Biochemist: The target is a bacterial glutaredoxin domain-containing protein: MPRFAGLTRIEGRAIAVACVLYVKKDCPHCRRARERLAAKGVRVTVIDVEERPEVVPELLKLTGGRRIVPVVVEGTTVEVAPEGGTPF

The starting minibinder is: QNLSEDEVSEEDVEYMEAVLELFESIVKAGKEPSAIEMAQAHAAIDQMENKKLIRRARRVMKKLMAGTMSIKDARKAIKSILKSAKRKLAQ

The two are predicted to dock like this:
């Protein structure tokens, strides 16, 4: 059964975002976070901040100004480099 | 999986509707989108299967994040994409 954490409900159906993971290349903690989320069976939207630098201003709002990955957004919960991170 | 770029699935339309509803709520509240709301929109867009829809929606998100498009104009742009997606679904 897919797990959904919600944007919104449409006609009683939960249309949900599982989570968003912000990463960069050469980031061991990013790889571990991705593996941890995959092990939970959570669908993960992966955004590489080097490939999509336009997301960085919004990422900085999530981190309170820290330029660091990984950052995990799950529903309304934000985890900033919970087991350590890589500056970018 | 069917790989046709021109096919629009019911799920694609549902994800676009979710993005539109999110943007409408932000406009109604008279505020700017929060970073969490932006992340939620990114995730909804990236879960779609139709690559043209994804590219069009990502372009709207890019302009919104860059400050070159207001949330009100982004809502209008998403609504236009959704109309196009619904027409394709009905074909």
């Amino acid at each position: 059964m897919p797990r959904f954490a919600g944007l919104t409900r449409i006609e009683g159906r939960a249309i949900a975002v599982a989570c968003v993971l912000y990463v960069k290349k050469d980031c061991p903690h990013c790889r571990r976070a991705r593996e941890r989320l995959a092990a939970k069976g959570v669908r993960v939207t992966v955004i590489d901040v080097e490939e999509r630098p336009e997301v960085v201003p919004e990422l900085l709002k999530l981190t309170g100004g820290r330029r660091i990955v990984p950052v995990v957004v799950e529903g309304t919960t934000v985890e900033v480099a919970p087991e350590g991170g890589t500056p970018f | 999986q069917n790989l046709s770029e021109d096919e629009v699935s019911e799920e694609d339309v549902e994800y676009m509707e979710a993005v539109l509803e999110l943007f409408e709520s932000i406009v109604k509240a008279g505020k700017e989108p929060s970073a969490i709301e932006m992340a939620q929109a990114h995730a909804a867009i990236d879960q779609m299967e139709n690559k043209k829809l994804i590219r069009r929606a990502r372009r709207v998100m890019k302009k919104l994040m860059a400050g070159t498009m207001s949330i009100k104009d982004a809502r209008k742009a998403i609504k236009s994409i959704l109309k196009s997606a619904k027409r394709k679904l009905a074909q």

Structural biologist: All the structures and binding outcomes here are computed predictions, not measurements.

Biochemist: Do A35W and Q47E in the binder bring about stronger binding than the starting design has?

Structural biologist: No, predicted binding is about the same, so the start remains our baseline. Both sit in helix 2. Ala35 rests against target Leu62, while the larger Trp35 also reaches Glu58 and Lys61. Gln47's hydrogen bond to target Arg43 becomes a salt bridge from Glu47, which also hydrogen-bonds to Thr45. Losses elsewhere, including binder Met38 against target Glu58, may offset the gains.

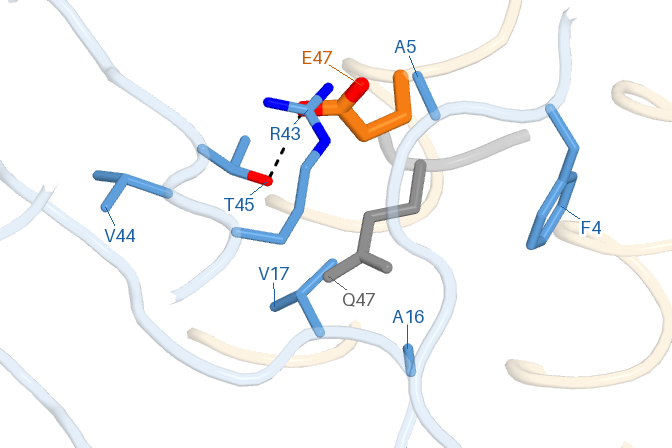
Q47E, with the old side chain gray, the new one orange and target residues, including Arg43 and Thr45, blue. Only one of the repeated predictions is pictured each time, with dashes for its possible hydrogen bonds; some don't hold up in repeat predictions, and the text doesn't count them.

Biochemist: If we swap in Q47K and K62N, does the binder hold on any differently?

Structural biologist: Yes, its predicted hold weakens, and no reliable bound arrangement emerges. Lys47 would put a positive charge beside target Arg43, so repulsion is plausible. Binder Lys62, in helix 3, only grazes target Glu54, but its replacement could contribute.

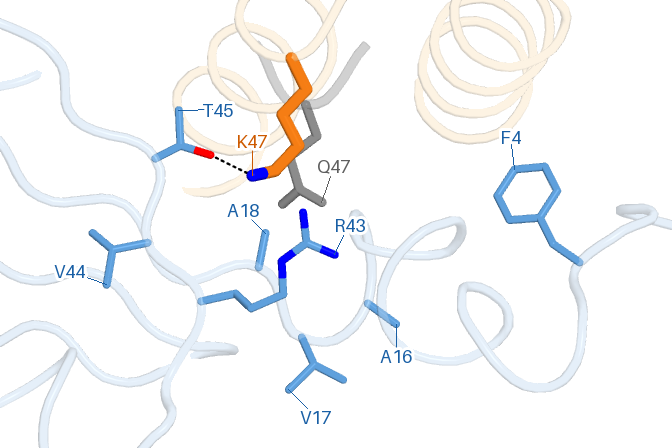
Q47K beside target Val17, Arg43 and Thr45.

Biochemist: If A35W, A44S and K83R were made, would binding suffer?

Structural biologist: Yes, predicted binding would suffer badly, and the binder's placement becomes uncertain. Ser44 adds polarity where Ala44 meets the target's hydrophobic Leu7. Trp35 is tolerated alongside Glu47, and Lys83 in helix 4 has no stable contact, so the contacts don't identify a cause.

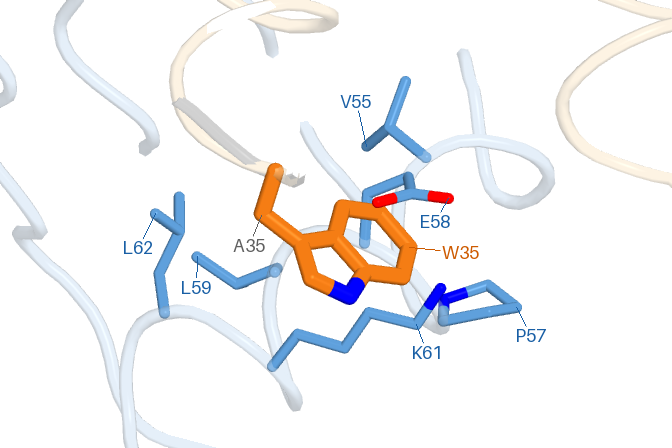
A35W laid onto the baseline's pose, near target Glu58, Lys61 and Leu62.

Biochemist: Do D46H and Q47M give stronger binding than the baseline?

Structural biologist: No, computed binding weakens sharply, with no dependable complex. In the baseline, Asp46 forms a salt bridge with target Arg52, and Gln47 hydrogen-bonds to target Arg43. A mostly neutral histidine and a nonpolar methionine are probably poor partners for those arginines.

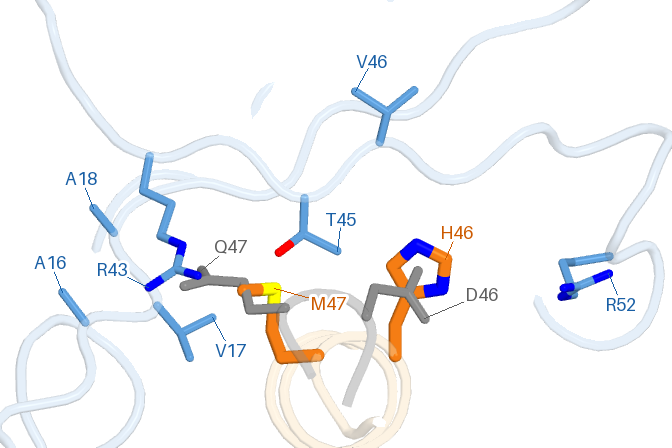
D46H and Q47M near target Arg43, Thr45 and Arg52.

Biochemist: With E17K, I36A and D46A, is the binder's hold any different?

Structural biologist: Yes, it is predicted to lose much of its hold, and its position is unresolved. Ala36 offers less hydrophobic surface than Ile36, which lies against target Thr76 and Val78, and Ala46 cannot pair with target Arg52. Either could matter, as could the charge reversal in helix 1, although Glu17 has no lasting target contact.

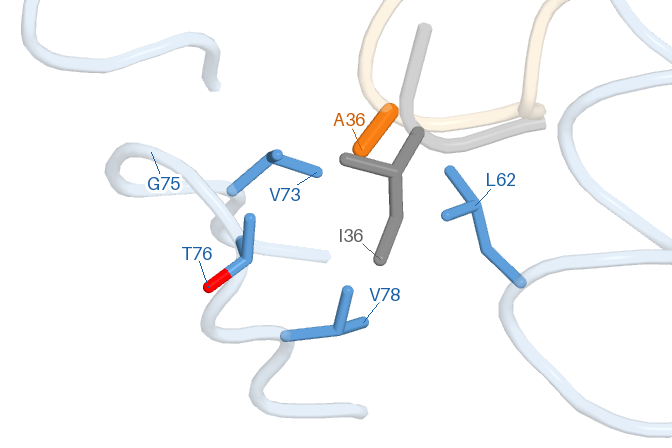
I36A near target Val73, Thr76 and Val78.

Biochemist: Would binding suffer with A39Q and A43G?

Structural biologist: Yes, severely in the prediction, which cannot place the binder reliably. Ala39 and Ala43 sit against target Val73 and Val17, respectively. Glutamine may be too long and polar for that space, while glycine removes a contacting methyl group and tends to loosen a helix.

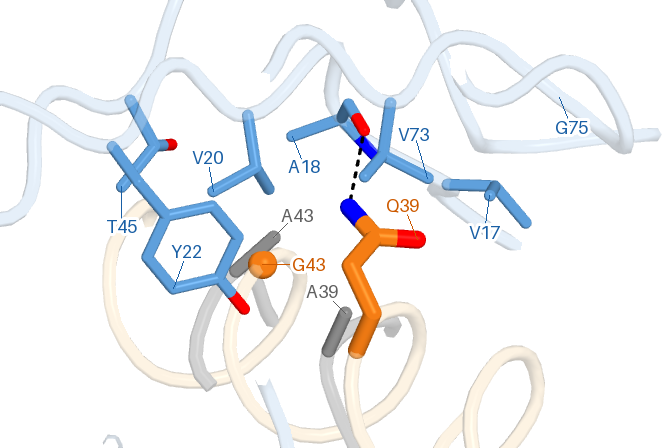
A39Q and A43G among target Val17, Val20 and Val73.

Biochemist: Do E14S, Y15E and I36V strengthen binding?

Structural biologist: No, modelled binding roughly matches the baseline, so they aren't kept. The shorter Val36 only brushes target Thr76, Val78 and their neighbours. In helix 1, Glu15 gives up Tyr15's faint contacts with target Phe4 and Arg43, and position 14 stays unengaged. Binder Asp46 also loses its salt bridge, and the contacts don't explain why all this costs so little.

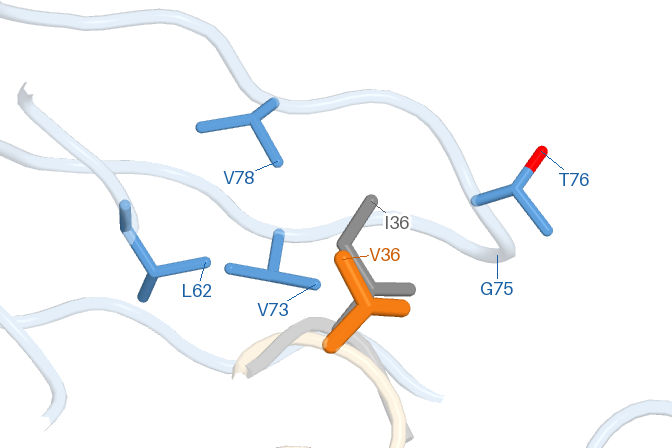
I36V beside target Leu62, Val73, Thr76 and Val78.

Biochemist: If we swap in Q40Y and K83R, does the binder hold on differently?

Structural biologist: Yes, it is predicted to hold on better, and this becomes the baseline. In helix 2, Gln40 hydrogen-bonds to the backbone of target Gly75. Tyr40 keeps that bond, adds one to the backbone of target Ala18, and lays its ring against Val20 and Val73. The binder shifts, giving up packing against target Leu7 and Ile47. Tyrosine's mix of hydrophobic ring and hydroxyl is the likely explanation, since Arg83 has no stable contact, but the changes aren't tested separately.

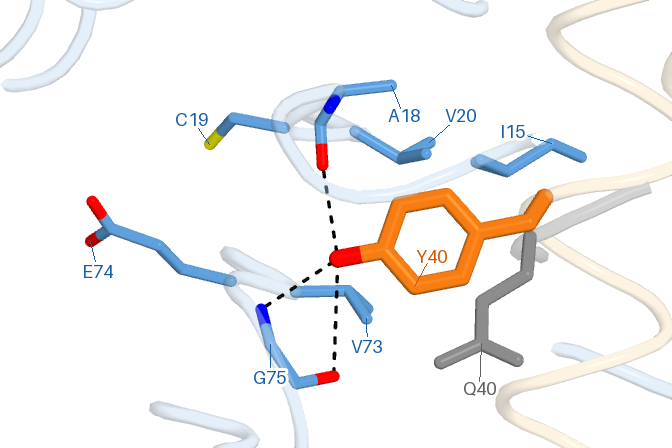
Q40Y among target Ala18, Val20, Val73 and Gly75.

Biochemist: If Y40W and H42K were made, would binding suffer?

Structural biologist: Yes, predicted binding would drop steeply, leaving no trustworthy pose. Tryptophan is bulkier than Tyr40 and lacks its hydroxyl, so it may not fit the same backbone contacts. His42 lightly touches target Ile47, Arg52 and Val55, and a lysine there could be repelled by the arginine.

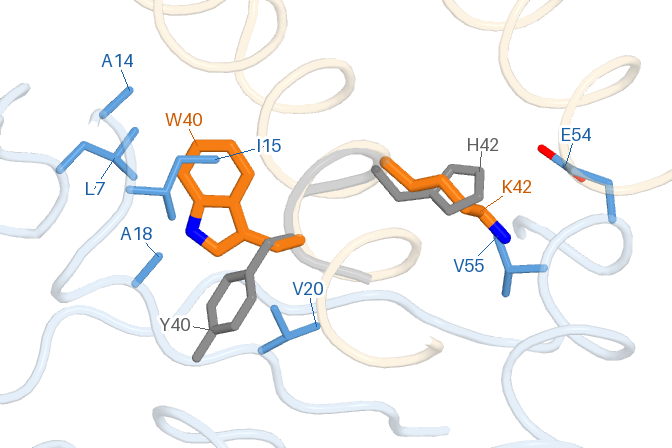
Y40W and H42K laid onto the baseline's pose, near target Ala18, Val20 and Val55.

Biochemist: Do E11D and A43V bring about stronger binding?

Structural biologist: No, computed binding is far weaker, and the docking is uncertain. Ala43 now sits against target Thr45, where a branched valine may crowd the interface. Glu11 in helix 1 has no persistent contact, making it the less likely cause.

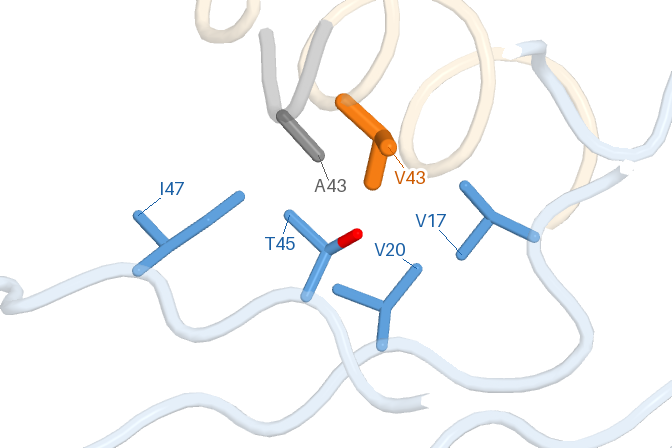
A43V facing target Val17, Val20, Thr45 and Ile47.

Biochemist: Does swapping in E32K, A35W and Q47E alter the binder's hold?

Structural biologist: Not really; the prediction is much as before, and the baseline stays. Trp35 again reaches beyond target Leu62 to Glu58 and Lys61. Glu47 keeps the hydrogen bond that Gln47 now makes to target Thr45 and adds a salt bridge to Arg43. Position 32, in a loop, makes no regular contact either way. The contacts leave the lack of improvement unexplained.

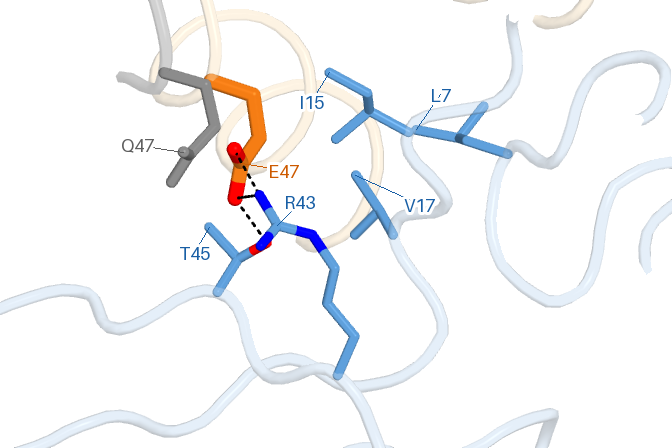
Q47E near target Val17, Arg43 and Thr45.

Biochemist: Would E21H and E49D hurt binding?

Structural biologist: No, it is expected to hold steady, and neither is carried forward. The binder shifts, but position 21 in helix 1 and position 49 in a loop have no consistent target contact before or after.

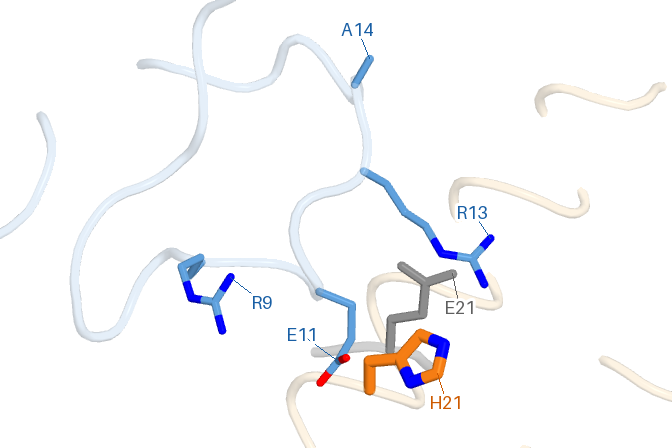
E21H with target Arg9, Glu11, Arg13 and Ala14.

Biochemist: Do A18E and Y40M give stronger binding than the baseline?

Structural biologist: No, predicted binding weakens greatly, with no well-defined complex. Methionine is hydrophobic but lacks Tyr40's ring and hydroxyl, probably sacrificing its fit against the target's valines and backbone. Binder Ala18, in helix 1, has no stable contact at this point, though adding a charge there could also hurt.

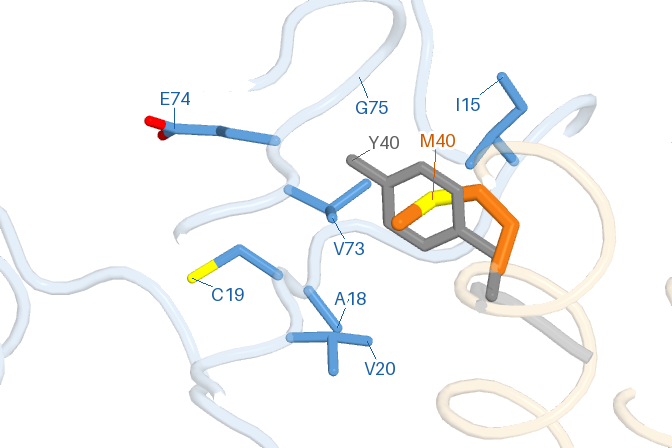
Y40M among target Ala18, Val20, Val73 and Gly75.

Biochemist: With E11F, E14Q and M38P, does the binder hold on any differently?

Structural biologist: Yes, its modelled hold is far poorer, and its placement is unreliable. Met38 leans on target Glu58, and proline, which cannot donate a backbone hydrogen bond, may distort helix 2. The helix 1 changes seem less likely causes, since Glu11 is unengaged and Glu14 only skims target Arg9.

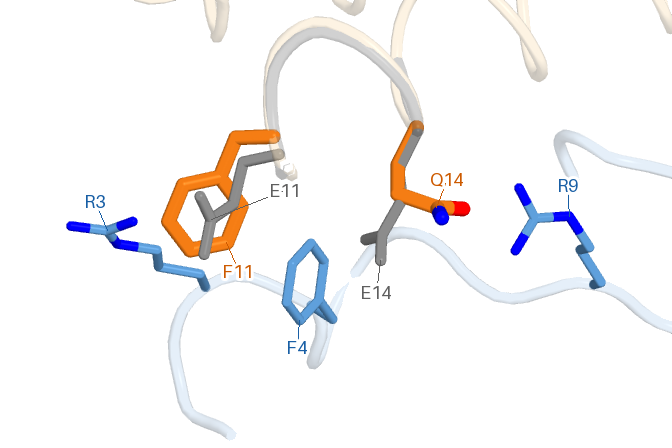
E11F and E14Q laid onto the baseline's pose, near target Arg3, Phe4 and Arg9.

Biochemist: If A35W, A44S and Q47E were made, would binding suffer?

Structural biologist: No, predicted binding would improve greatly, and all three enter the baseline. Trp35 covers target Glu58, Lys61 and Leu62, where alanine meets only the leucine. Glu47 adds the salt bridge to target Arg43, and Ser44 just reaches target Val17, where Ala44 has no stable contact. Binder Tyr15 and His42 gain hydrogen bonds to target Arg43 and Glu58, respectively, while Met38 loses its packing.

This variant differs from the neutral E32K, A35W and Q47E step only in having Ser44 and keeping Glu32, so either could matter. Yet Trp35, Ser44 and Arg83 fare badly without Tyr40 and Glu47, which suggests the benefit depends on the combination.

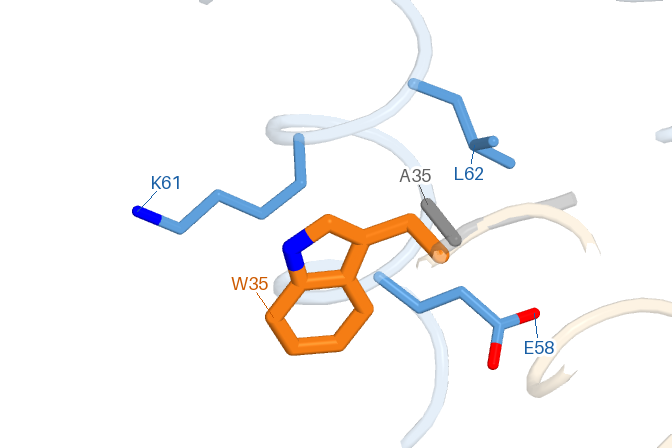
A35W against target Glu58, Lys61 and Leu62.

Biochemist: Do A39W and D46Q bring about stronger binding?

Structural biologist: No, computed binding falls sharply, with no convincing bound structure. Ala39 lightly touches target Val20, Tyr22, Glu58 and Leu62, in a space probably too small for tryptophan. Neutral Gln46 also cannot reproduce Asp46's salt bridge with target Arg52.

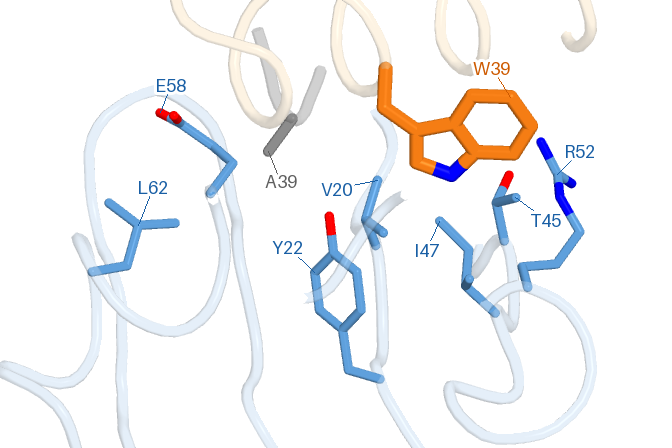
A39W among target Val20, Tyr22, Glu58 and Leu62.

Biochemist: If we swap in I36V and M65A, is the hold any different?

Structural biologist: Yes, the binder is predicted to hold on better, and both changes are kept. Val36 retains Ile36's contact with target Val73 but no longer packs against Thr76 or Val78. In helix 3, Ala65 meets target Glu58, as Met65 does. Smaller side chains may let the helices settle more comfortably, but the contacts don't explain the gain or show which change supplies it.

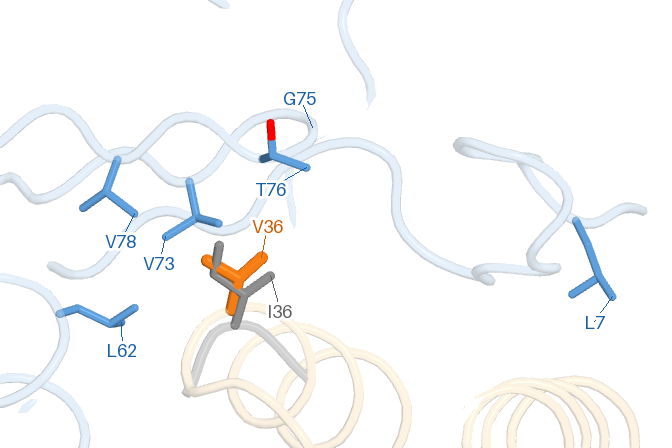
I36V near target Val73, Thr76 and Val78.

Biochemist: Which design comes out best overall?

Structural biologist: The one carrying A35W, I36V, Q40Y, A44S, Q47E, M65A and K83R. It is predicted to bind far better than the start, with a confidently modelled interface. Its sequence is: QNLSEDEVSEEDVEYMEAVLELFESIVKAGKEPSWVEMAYAHASIDEMENKKLIRRARRVMKKLAAGTMSIKDARKAIKSILRSAKRKLAQ

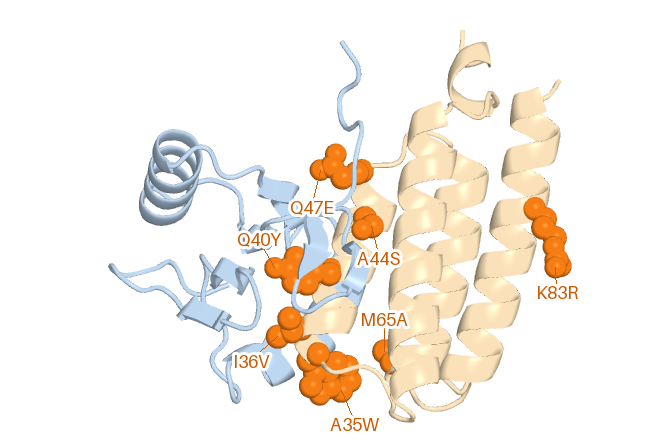
The final complex, with the target pale blue, the binder pale orange and side chains that differ from the start as orange spheres.

Biochemist: So what does this target want from a binder?

Structural biologist: The predictions favor an interface carried by helix 2. Tyr40 lies against target Ile15, Val17, Val20 and Val73 while hydrogen-bonding to the backbone of Ala18 and Gly75. Nearby, the binder does best with small alanines at 39 and 43, and a modest hydrophobic residue at 36. Acidic side chains at 46 and 47 pair with target Arg52 and Arg43, and His42 hydrogen-bonds to target Arg52 and Glu58. Trp35 spans target Glu58, Lys61 and Leu62, though it and Glu47 bring a predicted gain only in designs that also have Tyr40 and Ser44. From helix 1, Tyr15 adds support at target Phe4, Ala16 and Arg43.

The predictions disfavor variants that enlarge Ala39, replace Ala43, Tyr40 or Asp46, put lysine at 42 or 47 near the target's arginines, or introduce proline into helix 2. Each of those changes comes with others, so its individual cost remains an inference.